Changing a nanobody against SdhE

The target is the FAD assembly factor SdhE from Pseudomonas syringae pv. syringae.

Target sequence: MVEDVELNRLYWHSRRGMLELDVLLVPFVREVYPHLNDVDRDLYRRLLTCEDQDMFGWFMQRAESEDAELQRMVRMILDRVQPQ

Starting nanobody, numbered sequentially along the chain: EVQLVESGGGVVQPGGSLRLSCAASGFTDDSNVMYWYRQAAGIERELIASILLPTITVYVDSVKGRFTISRDNSENTMYLQMNSLRAEDTGLYYCAKKVFIFSPRGRVLGYIDYWGQGTLVTVSS

Every structure and outcome here is a computed prediction, with no experiment to confirm it.

1. Q: The binder's P54, in CDR2, makes no lasting contact with the target. How would P54G affect engagement? A: It slightly strengthens predicted engagement, and the change is kept. Glycine makes no lasting contact either, so the contacts do not explain the gain. Removing a rigid proline may let the loop settle more comfortably.

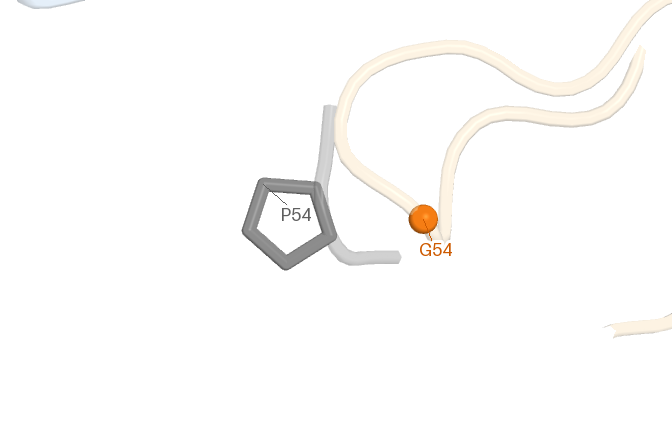
P54G, with the old side chain gray and the new residue orange; target residues, blue in close-ups, are too distant to appear. Here and below, any dashes link polar atoms that lie close in one sampled model; only those that persist from model to model count as bonds in the text.

2. Q: R107H replaces a CDR3 arginine that forms salt bridges with target E51 and D54 and rests against Q53. Is this version a better binder than the running best? A: No, it is predicted to be poorer, so arginine stays. Histidine manages only a hydrogen bond to target D54, and binder V108 loses its backbone hydrogen bond with target Q53. A shorter, mostly neutral side chain probably suits this acidic patch less well.

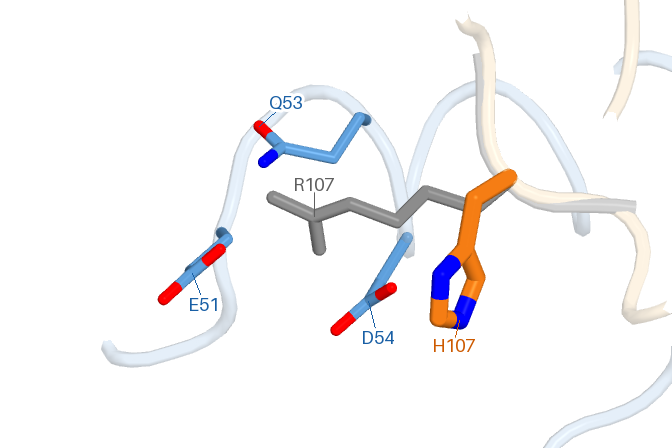
R107H beside target E51, Q53 and D54.

3. Q: The binder's G106 only grazes target Q53, G57, R62 and A63. Would we regret ordering G106N? A: Probably; predicted binding gets worse, and glycine stays. Asparagine lies against target R62 and hydrogen-bonds to it, but amid other rearrangements binder F102 leaves target M60 and binder V58 leaves target V23. Making room for a side chain may cost more than the new bonds repay.

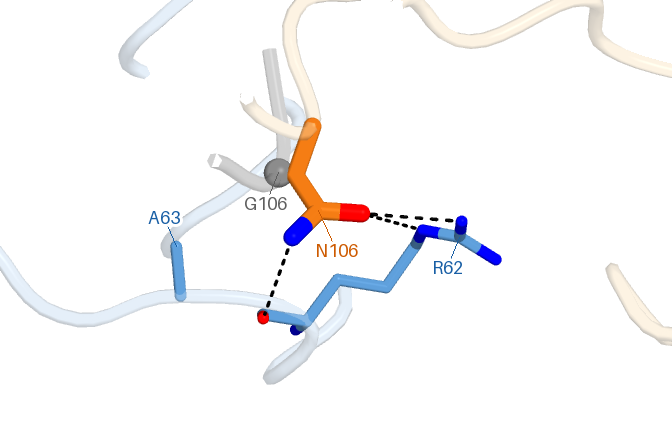
G106N with target R62 and A63.

4. Q: The binder's F102 lies against target M60 and R62. Does F102L weaken or strengthen the association? A: It weakens the modelled association and is dropped. Leucine reaches only target R62, while binder F100 trades target M18 and E20 for M60. The broad aromatic ring probably covers this surface, and supports its own loop, better than leucine can.

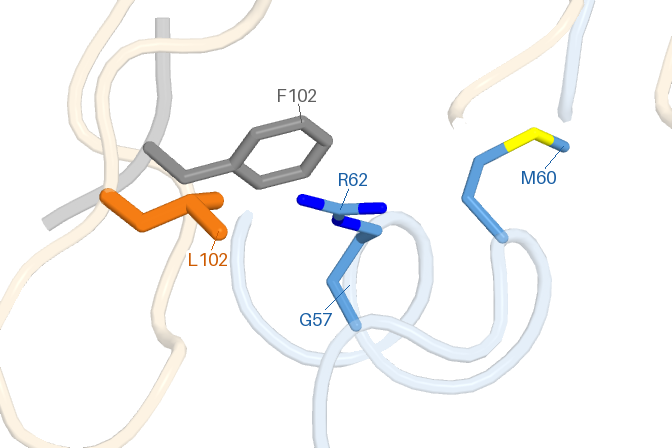
F102L near target G57, M60 and R62.

5. Q: The binder's K98, in CDR3, sits against target E20 and forms a salt bridge with it. True or false: K98L would boost affinity. A: False; predicted affinity falls sharply, and lysine stays. The variant cannot be placed reliably on the target, so its contacts are unknown. Leaving target E20 without its positive partner plausibly contributes in this design.

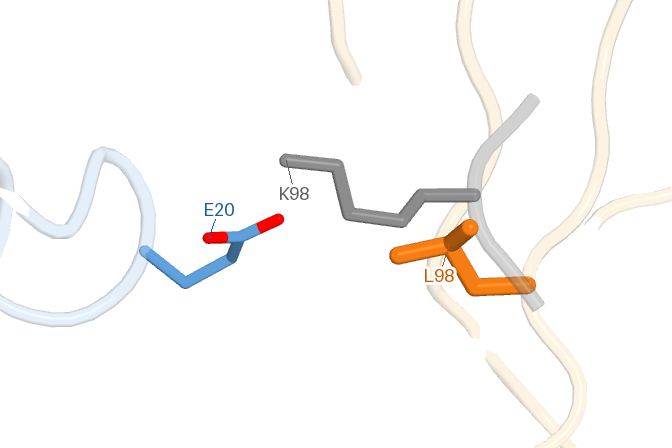
K98L with target E20.

6. Q: The binder's D30, in CDR1, forms a salt bridge with target R62. How would D30Y alter engagement? A: It leaves predicted engagement about the same and is not adopted. Tyrosine finds no regular partner, while binder R107 settles against target D54. The lost bridge seems to be worth little, as is common for charge pairs that water can reach.

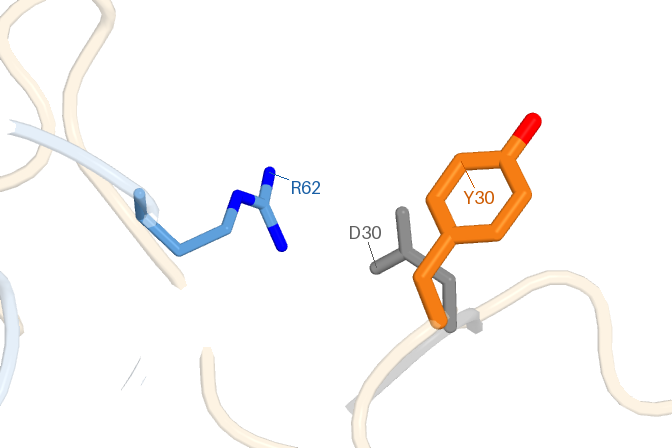
D30Y with target R62.

7. Q: Y35H and I56W come together. Binder Y35 touches target L19 and hydrogen-bonds to E20, while binder I56 rests on target V81 and Q82. Does this version bind better than the running best? A: No, they are predicted to be on par, and neither change is kept. Histidine preserves tyrosine's contacts and also leans on target E20, while tryptophan meets target L24 and V81. Each may do much the same job as before, although opposing effects could also cancel.

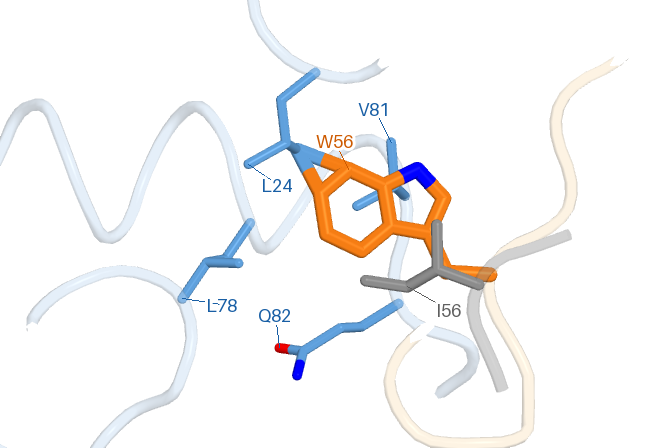
I56W among target L24, L78, V81 and Q82.

8. Q: Binder F102 touches target M60 and R62, and binder V108 touches target Q53 and F56, with a backbone hydrogen bond to Q53. Would we regret ordering F102E with V108M? A: Probably; predicted binding looks worse, though with some doubt, and both are dropped. The binder repositions, with glutamate forming a salt bridge to target R62 and methionine meeting target Q53, G57 and R62. The backbone bond disappears, as does binder K98's bridge to target E20. The new charge pair may not cover these losses, but neither change can be blamed alone.

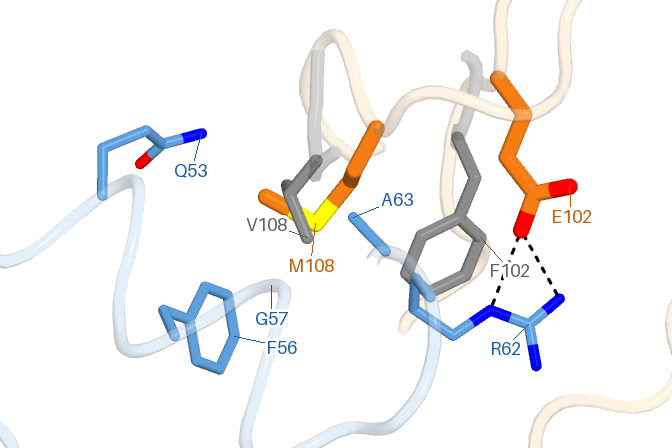
F102E and V108M near target Q53, F56, G57 and R62, with the old binder laid onto the new pose.

9. Q: Binder L52 touches target E20 and V23, whereas binder S103 has no consistent partner. Does L52F with S103D weaken or strengthen the association? A: It slightly strengthens the predicted association, and both changes join the running best. Phenylalanine keeps leucine's contacts and extends to target L24, F56 and M60, while aspartate stays unengaged. A ring filling this hydrophobic patch is the likelier explanation, but the step does not separate the two changes.

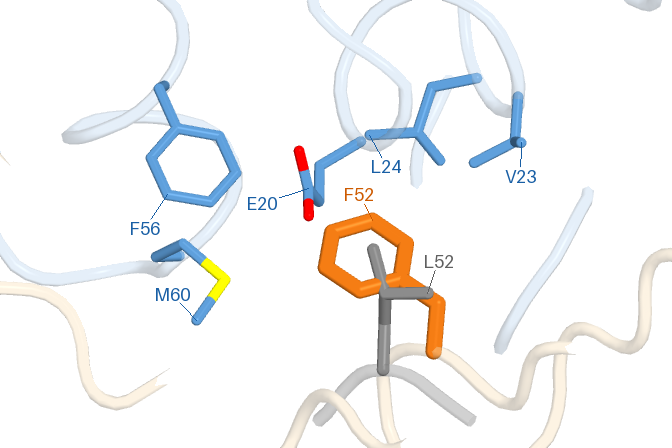
L52F among target E20, V23, L24, F56 and M60.

10. Q: Binder F52 now spans target E20, V23, L24, F56 and M60, and binder K98 pairs with target E20. True or false: F52L with K98L would boost affinity. A: False; computed affinity dips slightly, and neither is kept. Binder L52 holds only target E20 and M60, and binder L98 rests on target F56. Notice how much milder this is than K98L in step 5. Here the binder finds a different seating, with its D29, D30 and S31 engaging target R62, which may partly compensate.

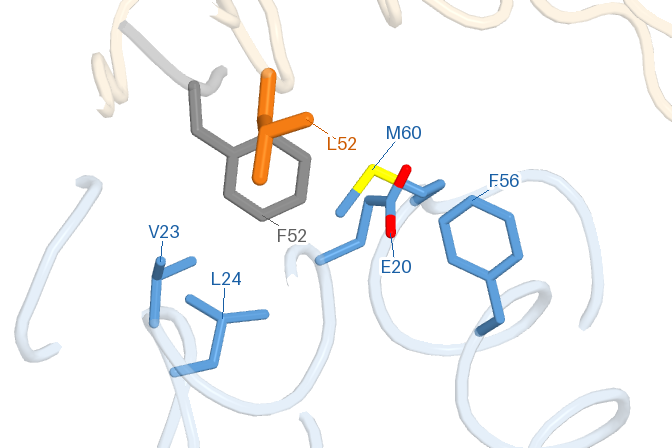
F52L among target E20, V23, L24, F56 and M60.

11. Q: Binder F102 covers target F56, G57, M60 and R62, while binder D113 makes no sustained contact. How would F102L with D113I affect engagement? A: It greatly weakens predicted engagement, and both are discarded. Leucine again retains only target R62, isoleucine finds no partner, and binder T55 loses its hydrogen bond to the backbone of target V81. Step 4 suggests that losing the ring hurts, though D113I may add an indirect cost.

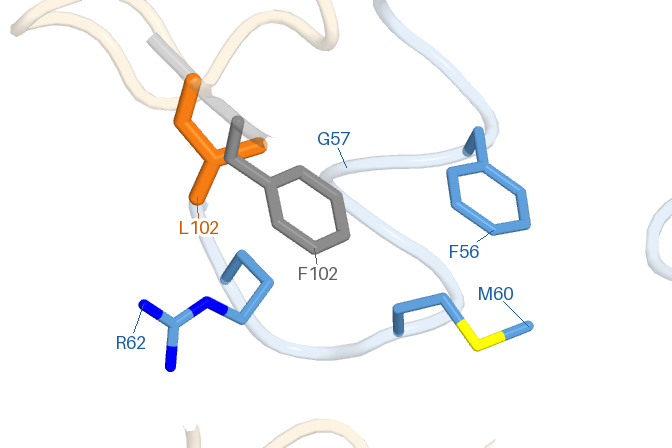
F102L beside target F56, G57, M60 and R62.

12. Q: The binder's V108 nestles against target Q53 and F56 and bonds to Q53 through its backbone. Is V108F something we would regret ordering? A: No, it improves predicted binding and is carried forward. Phenylalanine preserves those interactions and reaches target M18, while binder F100 moves from target M18 to M60. A larger hydrophobic side chain probably fills this space better without disturbing the backbone pairing.

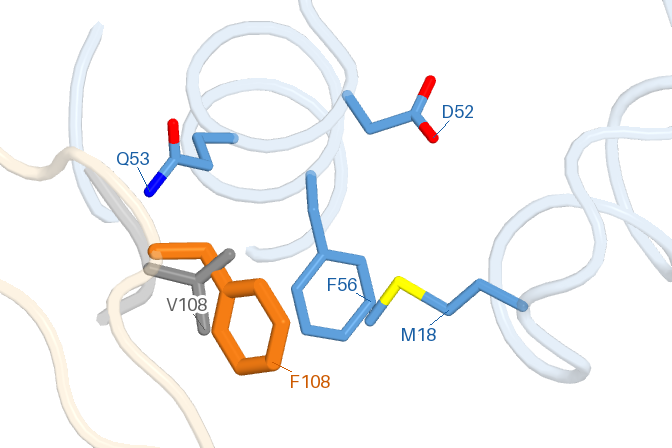
V108F with target M18, D52, Q53 and F56.

13. Q: The binder's L53, in CDR2, leans on target M60. Does L53S weaken or strengthen the association? A: It does neither appreciably in the prediction, so leucine stays. Serine merely brushes target P83. Elsewhere, binder T55 regains its bond to target V81, while binder Y35 and L47 leave target L19. Leucine may be dispensable because the binder's aromatic rings already cover target M60.

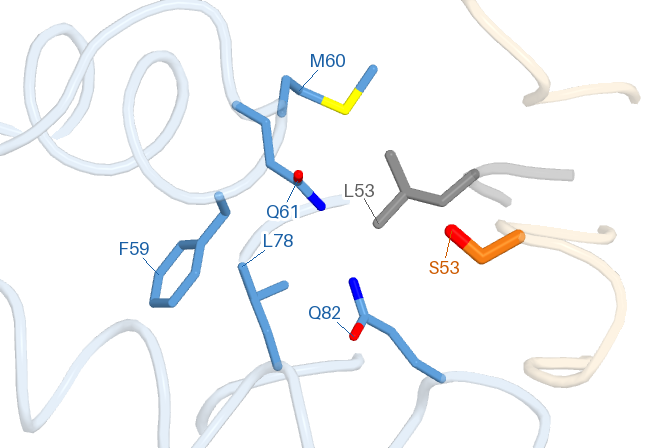
L53S near target F59, M60, Q61, L78 and Q82.

14. Q: The binder's F108 contacts target M18, Q53 and F56 and pairs with the Q53 backbone. True or false: F108L would boost affinity. A: False; predicted affinity stays about level, and phenylalanine remains. Leucine keeps the backbone pairing and the contacts with target Q53 and F56, but misses M18. This refines step 12: hydrophobic bulk beyond valine's seems to matter more than aromaticity or reaching target M18.

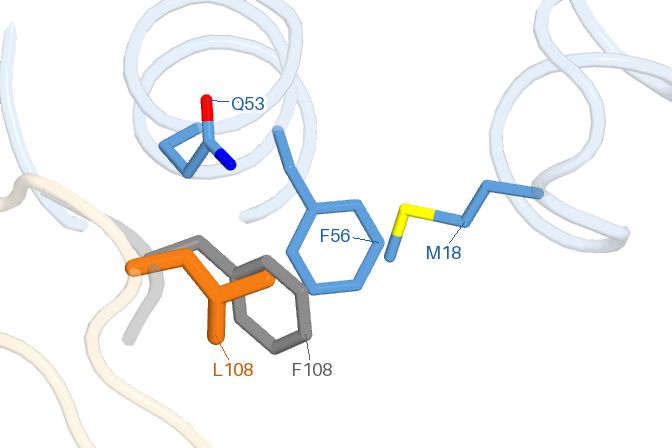
F108L with target M18, Q53 and F56.

15. Q: L53T puts a small polar residue where the binder's leucine meets target M60. What would that do to engagement? A: It leaves modelled engagement essentially unchanged and is not taken up. Threonine only skims target M60 and Q82, and binder I56 gains target V23. With serine also tolerated, this position appears to contribute little through its side chain.

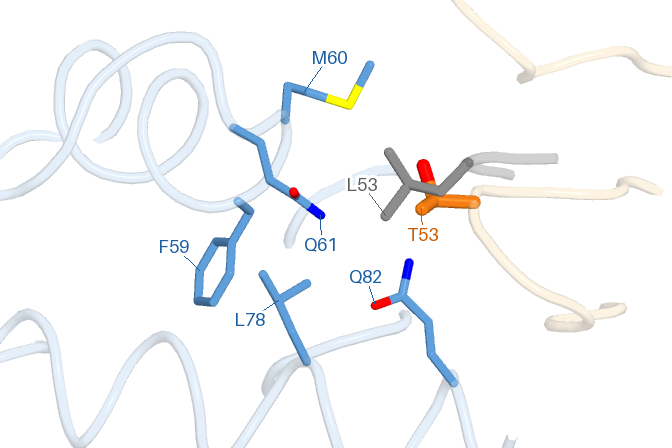
L53T near target F59, M60, Q61, L78 and Q82.

16. Q: The binder's L109 makes only glancing contact with target Q53. Is the L109E version a better binder than the running best? A: Yes, it is predicted to be slightly better, and it becomes the running best. Glutamate has no persistent partner on the target, so the contacts offer no explanation. A charged residue may simply suit a position on the fringe of the interface.

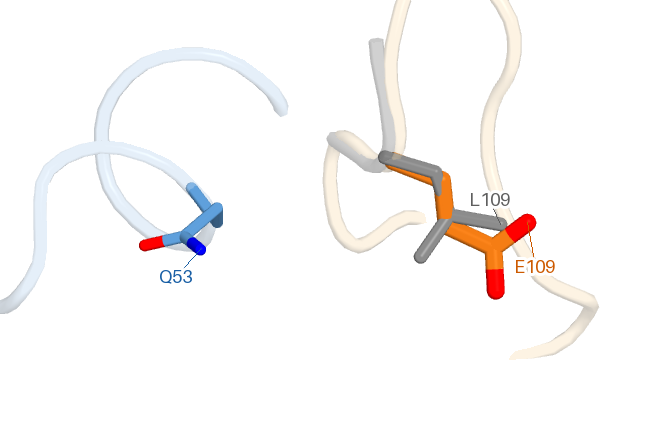
L109E beside target Q53.

17. Q: Binder F108 sits against target M18, Q53 and F56, with a backbone bond to Q53, and binder D113 remains unengaged. Would we regret ordering F108V with D113Q? A: Probably; predicted binding gets worse, and neither is kept. Valine holds the backbone bond and target Q53 and F56 but loses M18, and glutamine makes no regular contact. Binder F100 also leaves target M60. This fits the preference for bulk suggested by step 12, though D113Q could share the blame.

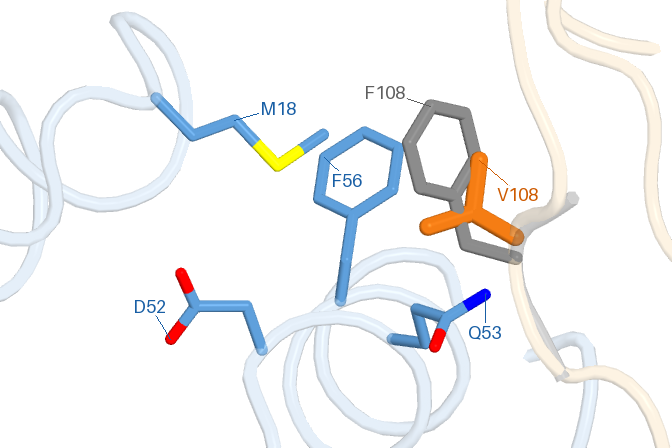
F108V with target M18, D52, Q53 and F56.

18. Q: Binder I56 touches target V23, L24 and V81, while binder R107 bridges to target E51 and D54 and lies along Q53. Does I56L with R107K weaken or strengthen the association? A: It is predicted to do neither, and the running best stands. Leucine reproduces isoleucine's contacts, and lysine keeps target E51 and Q53 but gives up D54. Set beside histidine in step 2, this suggests that a long, positive side chain matters more than arginine itself.

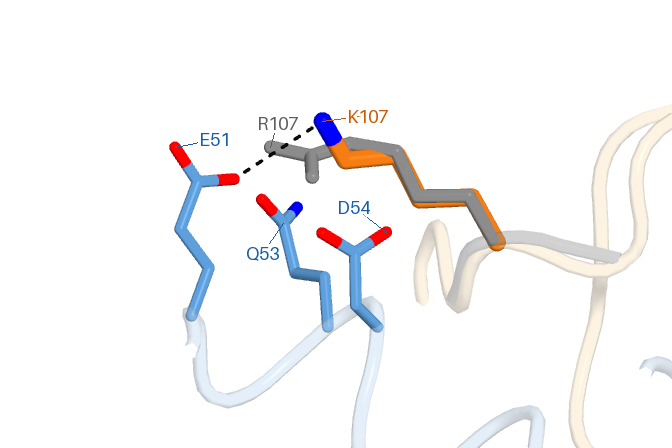
R107K beside target E51, Q53 and D54.

19. Q: Binder K98 forms its salt bridge with target E20, and binder F102 covers target F56, G57, M60 and R62. True or false: K98A with F102L would boost affinity. A: False; predicted affinity drops steeply, and both are rejected. Alanine scarcely reaches target F56, and leucine only grazes target R62. The binder sits differently, and its Y35 loses the hydrogen bond to target E20. Removing the charge and the ring together probably loosens CDR3's hold, though their shares cannot be separated.

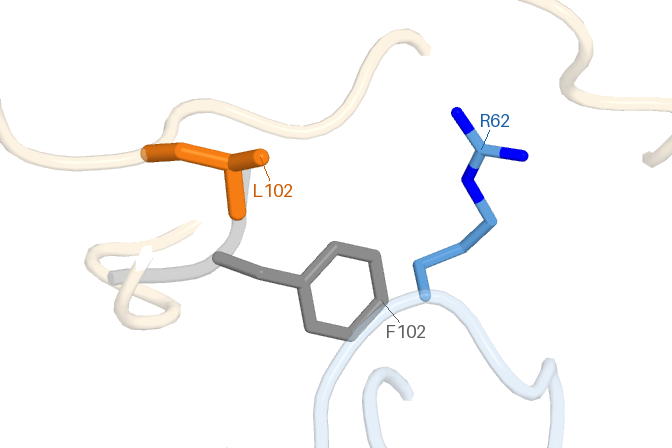
F102L near target R62, with the old binder laid onto the new pose.

The best design overall comes from step 16 and carries L52F, P54G, S103D, V108F and L109E. It is predicted to bind far better than the starting nanobody, with moderate confidence in the modelled interface.

Final sequence: EVQLVESGGGVVQPGGSLRLSCAASGFTDDSNVMYWYRQAAGIERELIASIFLGTITVYVDSVKGRFTISRDNSENTMYLQMNSLRAEDTGLYYCAKKVFIFDPRGRFEGYIDYWGQGTLVTVSS

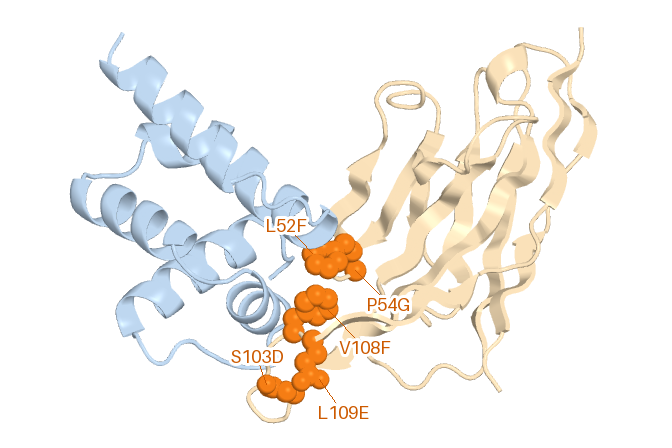
The whole final complex, with the target pale blue, the binder pale orange and the side chains that differ from the start as orange spheres.

So what does this target want from a binder? The predictions favor generous hydrophobic cover around target F56 and M60, supplied by binder F52, F100, F102 and F108. Binder position 102 does better with phenylalanine than leucine, whereas 108 accepts either and does less well with valine. The case for binder F52 is softer, since it never changes alone. Binder I56 and V58 extend the cover to target V23, with I56 also reaching target L24 and V81.

Around that core, the predictions favor lysine at binder 98 and a hydrogen-bonding side chain at 35, both facing target E20. They also favor a long, positive side chain at binder 107 for the acidic patch at target E51 and D54, and backbone pairing between binder 108 and target Q53. Binder positions 30 and 53 tolerate the changes tried, and glycine at 54 and glutamate at 109 each help slightly without lasting contact. The changes to avoid in the binder, on these predictions, are removing the positive charge at 98 or 107, giving up the ring at 102, and crowding position 106 with asparagine in place of glycine.